Reading a minibinder interface on a folate pathway pyrophosphokinase

An exposed strand edge poses a double problem: a binder must satisfy its backbone hydrogen bonds while fitting side chains to a mixture of greasy and polar neighbors. Here that edge belongs to 2-amino-4-hydroxy-6-hydroxymethyldihydropteridine pyrophosphokinase from a Rhodospirillaceae bacterium. All structures are modeled, so every effect on binding is a prediction rather than a measurement.

Target sequence: MNDSIKATHRVVLSLGSNKGDRLAALRAAKQAVAPYITVLAVSSVYEMEPAYVNDQPLFLNAALLGTTTLDPMGLLYTLKDIEIELGRTPTFHYGPRVIDIDIVFIDDLILHSSALTIPHPFMAERPFVLKPLLEVCPDWVHPQSGQSVQALWEALPKDDHLTLIDRL

Starting binder, 76 residues: QRPSVSFLVAALLDPDTGKPRPGPIVFDLRDNRGKPVRLRVLIEPHDDPKFVSFRAEGLRHLYEIKPRGPVTVPVR

Predicted structure:
């Protein structure tokens, strides 16, 4: 084994957009991460019905599975730079966003810091995160709960207010 | 639901230097159901001094040393 090779990590991202040409923003994010993440799979694109989204334009959401050699904080800052490049406005923390790129999983890592929590907090309660994840990592075990992505999805209320929009 | 044990990040640190303690650390704890757990924590090297890196129960953990908060380790 060559010890000079940087460790490769499996990573799962959640992508969201609720401003402008949302589908184009998701596709631009997929392209922009490619220098840093070897993409193994992408989900379909989903939209959540208005009944679950108050005060905000509707999000399109997707997921991406890949590998990276970046460490967790390096990956975070790289993704933050991509969000800025693609038009995220830092002055509106809760407002509309051109693109939102969140880290959901890195291997079986449990990470807690002021800047980053892995697995992504509240993912188990969010159908717009879990539905795309079913397409790319249904058997992935959440390291804290011990539940697979499939099991987390099945634990949610069965009224699915997500519409498949397109391919990513 | 997977049970867990909790302890403060400070328990992994040398009180004199504030840096991660060397070697394995063994805790005798009770999980969130009251069951006794002997937890073996294996401190691992990490290049960012703001973090402590360790393995416990086969899972890798990475915690920011500050602000100090609880560490929650899933157990059997």
């Amino acid at each position: 084994m060559n010890d000079s090779i940087k460790a490769t990590h499996r990573v799962v991202l959640s992508l969201g957009s609720n401003k402008g040409d949302r589908l184009a923003a998701l596709r631009a994010a997929k392209q922009a991460v490619a220098p840093y993440i070897t993409v193994l799979a992408v989900s379909s694109v989903y939209e959540m019905e208005p009944a679950y989204v108050n005060d905000q334009p509707l999000f399109l959401n997707a997921a991406l599975l890949g590998t990276t050699t970046l460490d967790p904080m390096g990956l975070l800052y790289t993704l933050k730079d991509i969000e800025i490049e693609l038009g995220r406005t830092p002055t509106f923390h809760y407002g509309p966003r051109v693109i939102d790129i969140d880290i959901v999983f890195i291997d079986d890592l449990i990470l807690h810091s002021s800047a980053l929590t892995i697995p992504h907090p509240f993912m188990a309660e969010r159908p717009f995160v879990l539905k795309p994840l079913l397409e790319v990592c249904p058997d992935w075990v959440h390291p804290q709960s011990g539940q697979s992505v499939q099991a987390l999805w099945e634990a949610l209320p069965k009224d699915d207010h997500l519409t498949l929009i397109d391919r990513l | 639901q997977r049970p867990s044990v909790s302890f403060l990040v400070a328990a992994l640190l040398d009180p004199d230097t504030g840096k991660p303690r060397p070697g394995p650390i063994v805790f005798d704890l009770r999980d969130n159901r009251g069951k006794p757990v002997r937890l073996r924590v294996l401190i691992e090297p990490h290049d960012d001094p703001k973090f402590v890196s360790f393995r416990a129960e086969g899972l890798r953990h990475l915690y920011e040393i500050k602000p100090r908060g609880p560490v929650t380790v899933p157990v059997r």

The binder's fifth strand pairs with target Ile110 and His112 through the backbones of Arg60, Leu62 and Glu64. Beside it, binder Phe51 rests against target Met73 and Ser113. Each round makes its swaps in the current lead and is compared with it.

1. With Leu8Thr and His61Phe, predicted binding is improved, and this becomes the current lead. Position 8 makes no lasting target contact. Phe61 lies against target Ile110 as histidine did, and its nonpolar ring plausibly suits that aliphatic neighbor better, though the swaps are not tested separately. Binder Thr72 gains a backbone hydrogen bond to target Gln144, while binder Leu59 and Pro74 ease away from target Pro143 and Ile110, respectively.

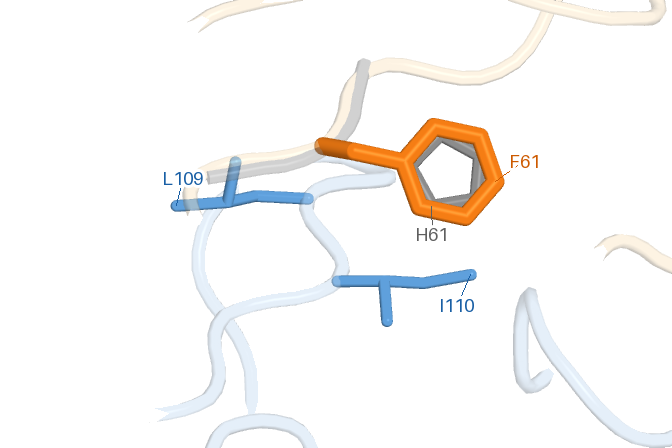
His61Phe near target Leu109 and Ile110, with the old side chain gray, the new one orange and target residues blue. Only one of the repeated predictions is pictured each time, with dashes for its possible hydrogen bonds; a bond that most other predictions lack is treated as absent in the text.

2. Leu62Met with Glu64Leu ranks far lower. The model no longer places the binder reliably, so no new contacts can be read. In the lead, Leu62 touches target Leu111 and Glu64 hydrogen-bonds to target Ser114. Both also pair with the target backbone, so the swaps may disturb the core of the interface.

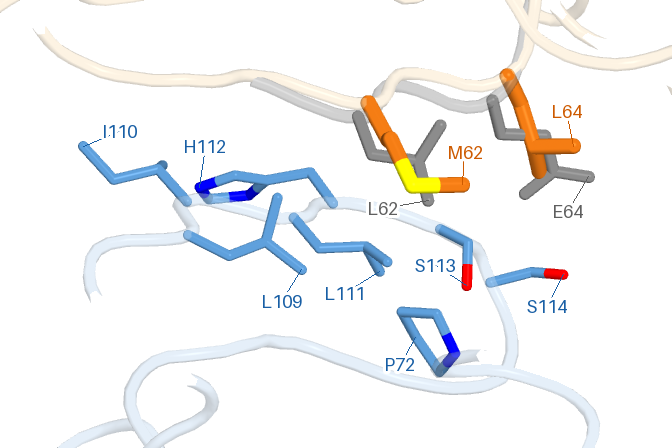
Leu62Met and Glu64Leu with target Pro72 and the stretch from Leu109 to Ser114.

3. Arg60Phe sharply decreases predicted affinity. The backbone hydrogen bond to target Ile110 survives, but the side-chain contact with target Leu109 goes. A rigid ring may be unable to follow arginine's flexible chain across that leucine, and it offers no positive charge to the nearby target aspartates.

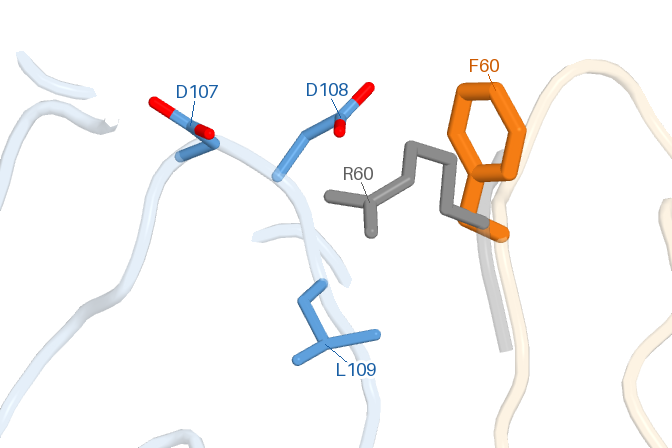
Arg60Phe beside target Asp107, Asp108 and Leu109.

4. Tyr63Thr is predicted to bind worse. Tyrosine lies against target His112, whereas threonine only grazes it. Threonine is generally comfortable in a strand, but it seems too short to replace the ring's surface.

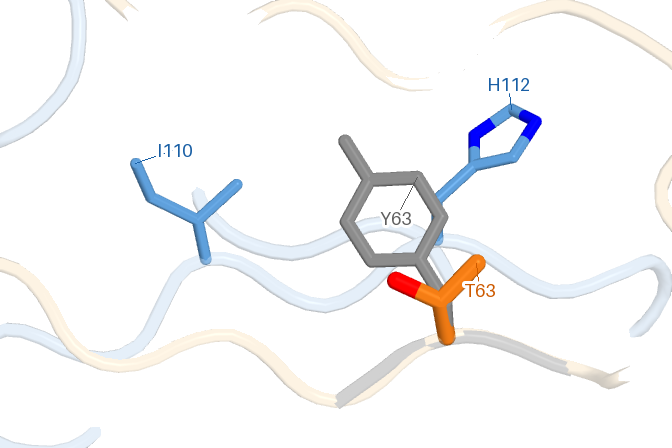
Tyr63Thr with target Ile110 and His112.

5. The pair Leu59Met and Arg60Val is strongly disfavored by the calculation. No dependable complex emerges. Leu59 only skims target Asp108, Ile110 and Pro143 in the lead, so shortening the side chain that covers target Leu109 is the likelier cause, although neither swap is isolated.

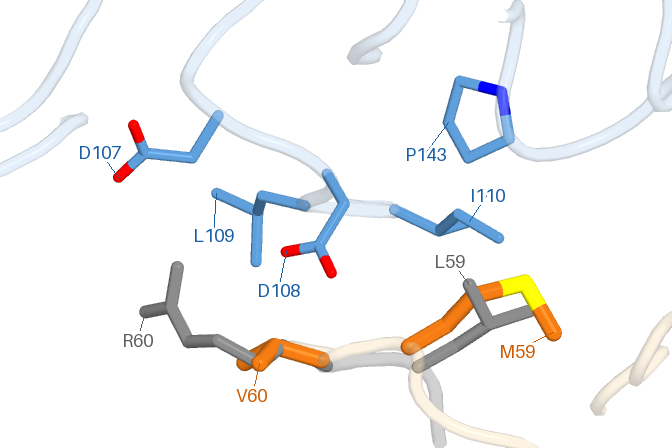
Leu59Met and Arg60Val near target Asp107 to Ile110 and Pro143.

6. For Arg60Val with Tyr63Asn, predicted binding is greatly reduced. The binder's placement is again uncertain. Both swaps shorten side chains, presumably withdrawing cover from target Leu109 and His112 at once.

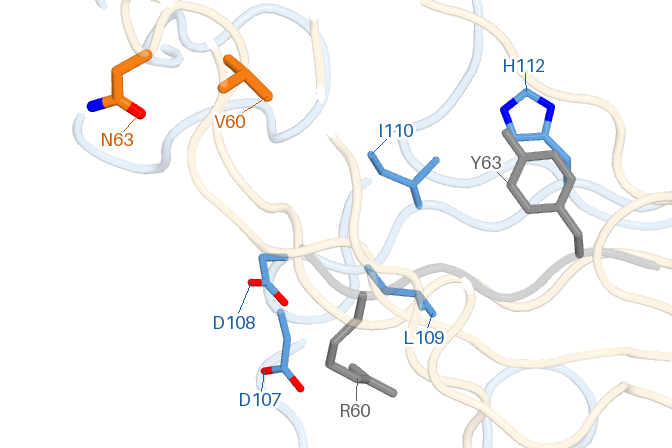
Arg60Val and Tyr63Asn laid onto the earlier design's pose, with target Asp107 to Ile110 and His112.

7. Arg2Gln with Phe61Val ranks much lower. The model cannot settle on a binding arrangement. Arg2 merely brushes the target loop from Pro143 to Gly146, while Phe61 sits against target Ile110. Losing the ring is a reasonable suspect, but the lost charge could also matter.

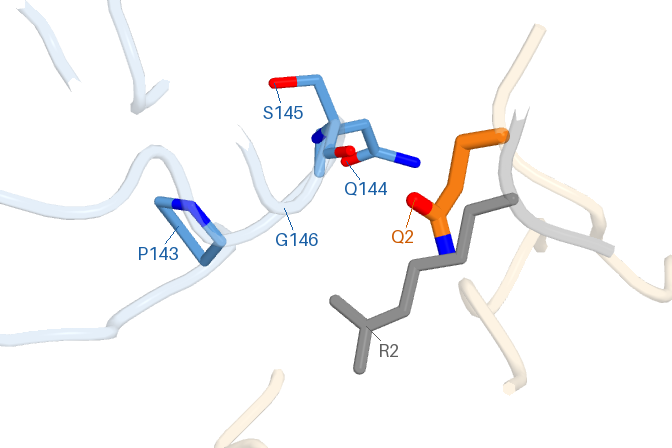
Arg2Gln by the target loop of Pro143, Gln144, Ser145 and Gly146.

8. Leu42Glu and His46Tyr increase predicted affinity, and both enter the current lead. Position 42 has no steady target contact before or after. Neither did His46, but Tyr46 hydrogen-bonds from its binder loop to target Asp71, probably because the longer side chain brings a hydroxyl within reach. Binder Leu59 also regains target Pro143. The new bond is an attractive explanation, though Glu42 may contribute.

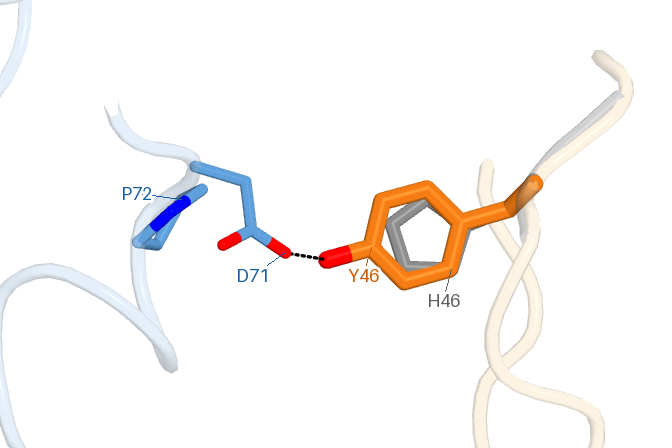
His46Tyr near target Asp71 and Pro72.

9. Leu59Ile with Glu64Gln is predicted to bind far worse. These look conservative, yet the modeled docking becomes unreliable. Isoleucine moves the branch point of a side chain touching target Asp108 and Pro143, and glutamine removes the charge beside target Ser114. Either could be responsible.

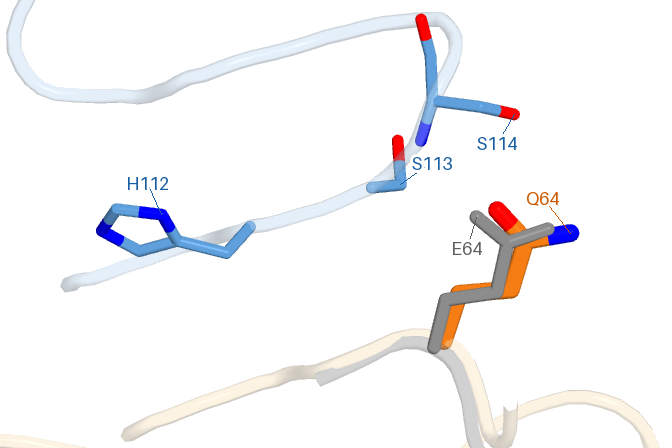
Glu64Gln laid onto the earlier design's pose, beside target His112, Ser113 and Ser114.

10. The calculation heavily disfavors Phe61Tyr with Leu62His. Tyr61 still meets target Ile110, while His62 keeps the backbone pairing, touches target Leu111 and adds Leu109. Binder Phe51 also gains Leu111, but binder Tyr46 loses its bond to target Asp71. That loss, or the cost of putting polar groups against hydrocarbon, may outweigh the extra contact.

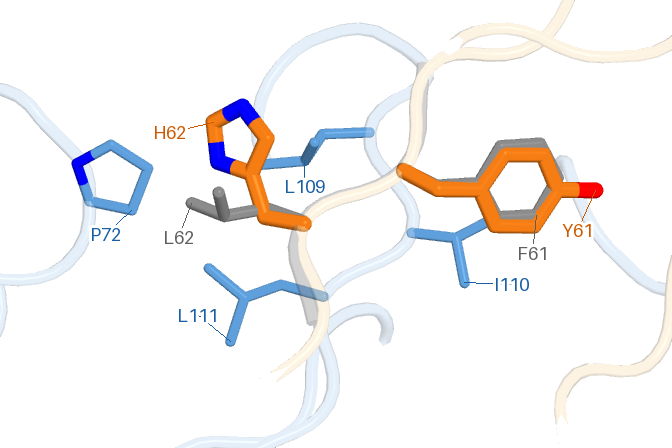
Phe61Tyr and Leu62His with target Pro72, Leu109, Ile110 and Leu111.

11. Glu64Arg alone produces a large drop in predicted affinity. No trustworthy placement remains. Glutamate can accept hydrogen bonds from the backbone and hydroxyl of target Ser114; arginine, a longer and positively charged donor, seems poorly suited to that job.

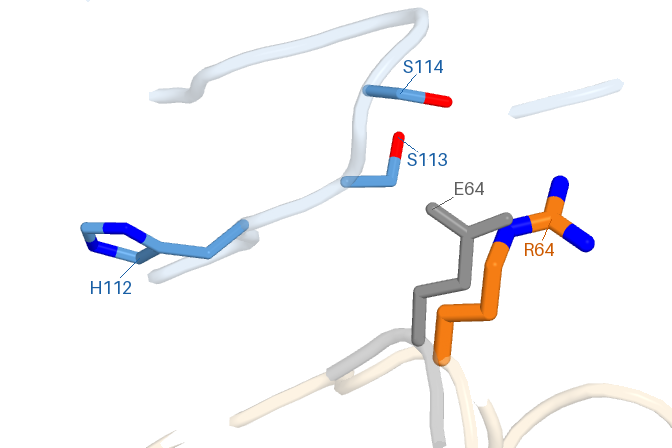
Glu64Arg facing target His112, Ser113 and Ser114.

12. With Glu64Met, predicted binding is reduced. Methionine preserves the backbone bond to target His112 and the contact with Ser113, but the hydrogen bonds to Ser114 disappear. Filling the space is apparently not enough.

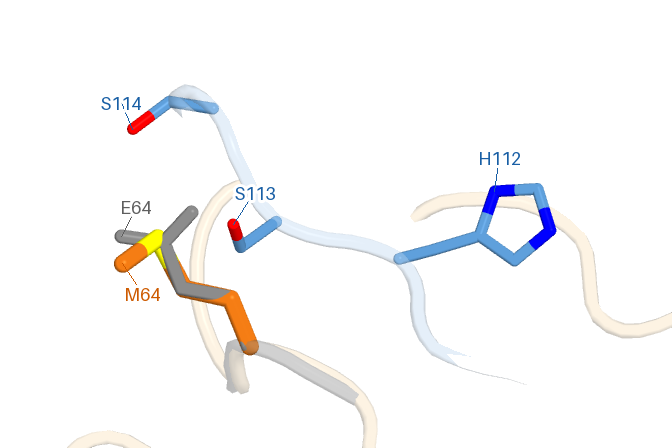
Glu64Met alongside target His112, Ser113 and Ser114.

13. Phe61Leu ranks far below the current lead. Leucine still touches target Ile110, and binder Pro74 returns to that residue, but binder Thr72 loses its backbone bond to target Gln144. Hydrophobicity alone seems insufficient. The phenyl ring's shape may help position the neighboring binder strand.

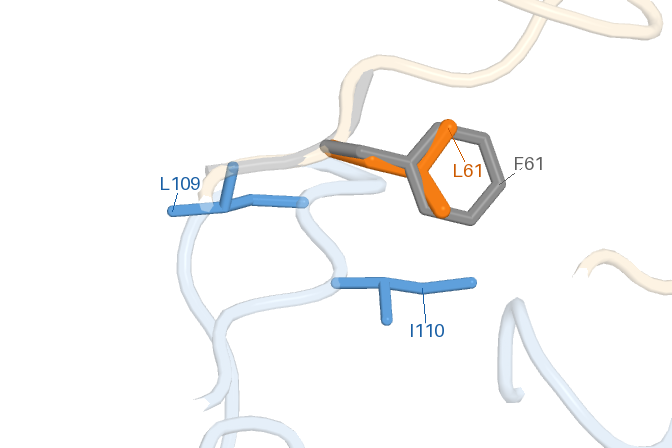
Phe61Leu next to target Leu109 and Ile110.

14. Glu64Leu, now by itself, is predicted to bind worse. Like methionine, it retains target His112 and Ser113 and forfeits the bonds to Ser114. The milder result suggests that Leu62Met added to the damage in round 2, although the lead has changed since then.

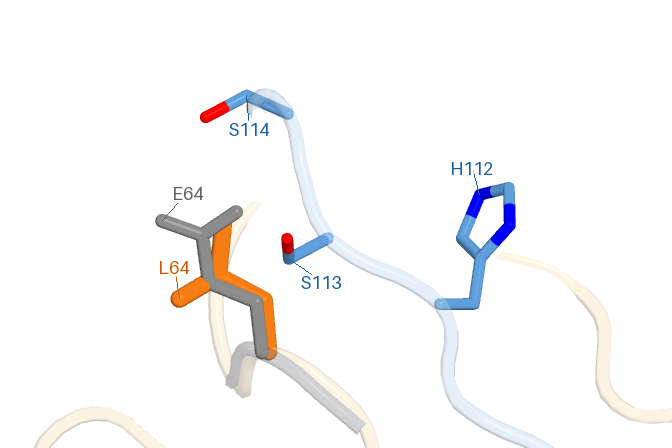
Glu64Leu with target His112, Ser113 and Ser114.

15. Pro70Thr is favored by the calculation and joins the current lead. Neither residue makes a steady target contact, and the only interface change is that binder Arg2 leaves target Ser145, so the contacts do not explain the gain. Restoring a backbone NH might suit the binder's sixth strand.

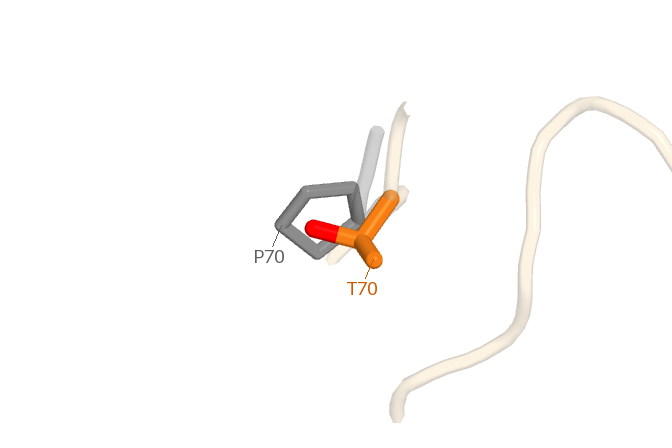
Pro70Thr, with no target residue close enough to be drawn.

16. Tyr46Glu with Arg60Gln greatly reduces predicted binding. The complex cannot be modeled with confidence. Glutamate replaces a hydrogen-bond donor to target Asp71 with a like charge, and glutamine offers less reach over target Leu109. Both are plausible liabilities, and this round cannot separate them.

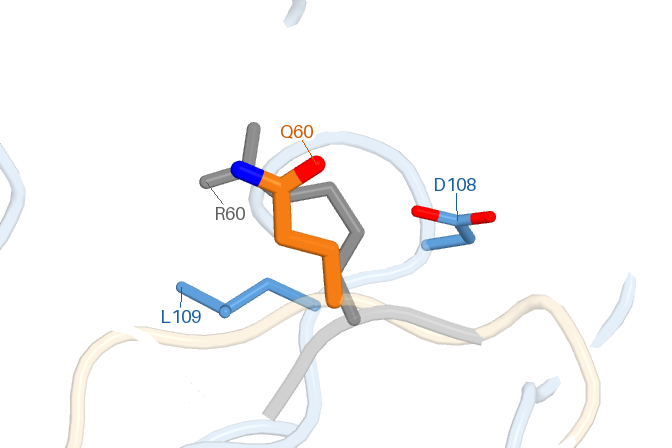
Arg60Gln laid onto the earlier design's pose, near target Asp108 and Leu109.

The best design is the round 15 lead, carrying Leu8Thr, Leu42Glu, His46Tyr, His61Phe and Pro70Thr. It ranks far higher than the start, and its modeled interface is confident.

Final binder: QRPSVSFTVAALLDPDTGKPRPGPIVFDLRDNRGKPVRLRVEIEPYDDPKFVSFRAEGLRFLYEIKPRGTVTVPVR

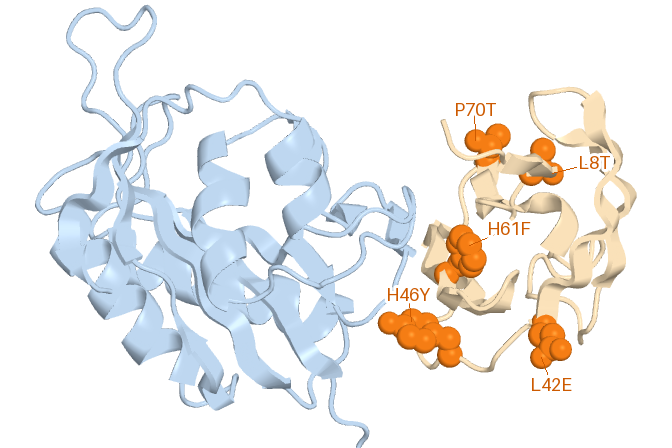
The final complex, with the target pale blue, the binder pale orange and side chains that differ from the start as orange spheres.

For this target, the predictions favor a binder strand paired with the Ile110 and His112 backbone through positions 60, 62 and 64. Single swaps support long, flexible Arg60 over target Leu109, aromatic Phe61 against Ile110, the Tyr63 ring against His112, and the Glu64 carboxylate at Ser114. Nonpolar Leu62 against target Leu111 and a Tyr46 hydrogen bond to Asp71 also appear favored, though that evidence comes from paired swaps. Binder Phe51 on target Met73 and Ser113, and binder Pro74 on target Gln144, complete the interface but are never varied.

The calculations argue against a rigid ring at 60, leucine at 61, a short side chain at 63, and a nonpolar or positive one at 64. Less directly, they discourage shortening 60, putting polar groups at 61 and 62, or pointing an acid at target Asp71.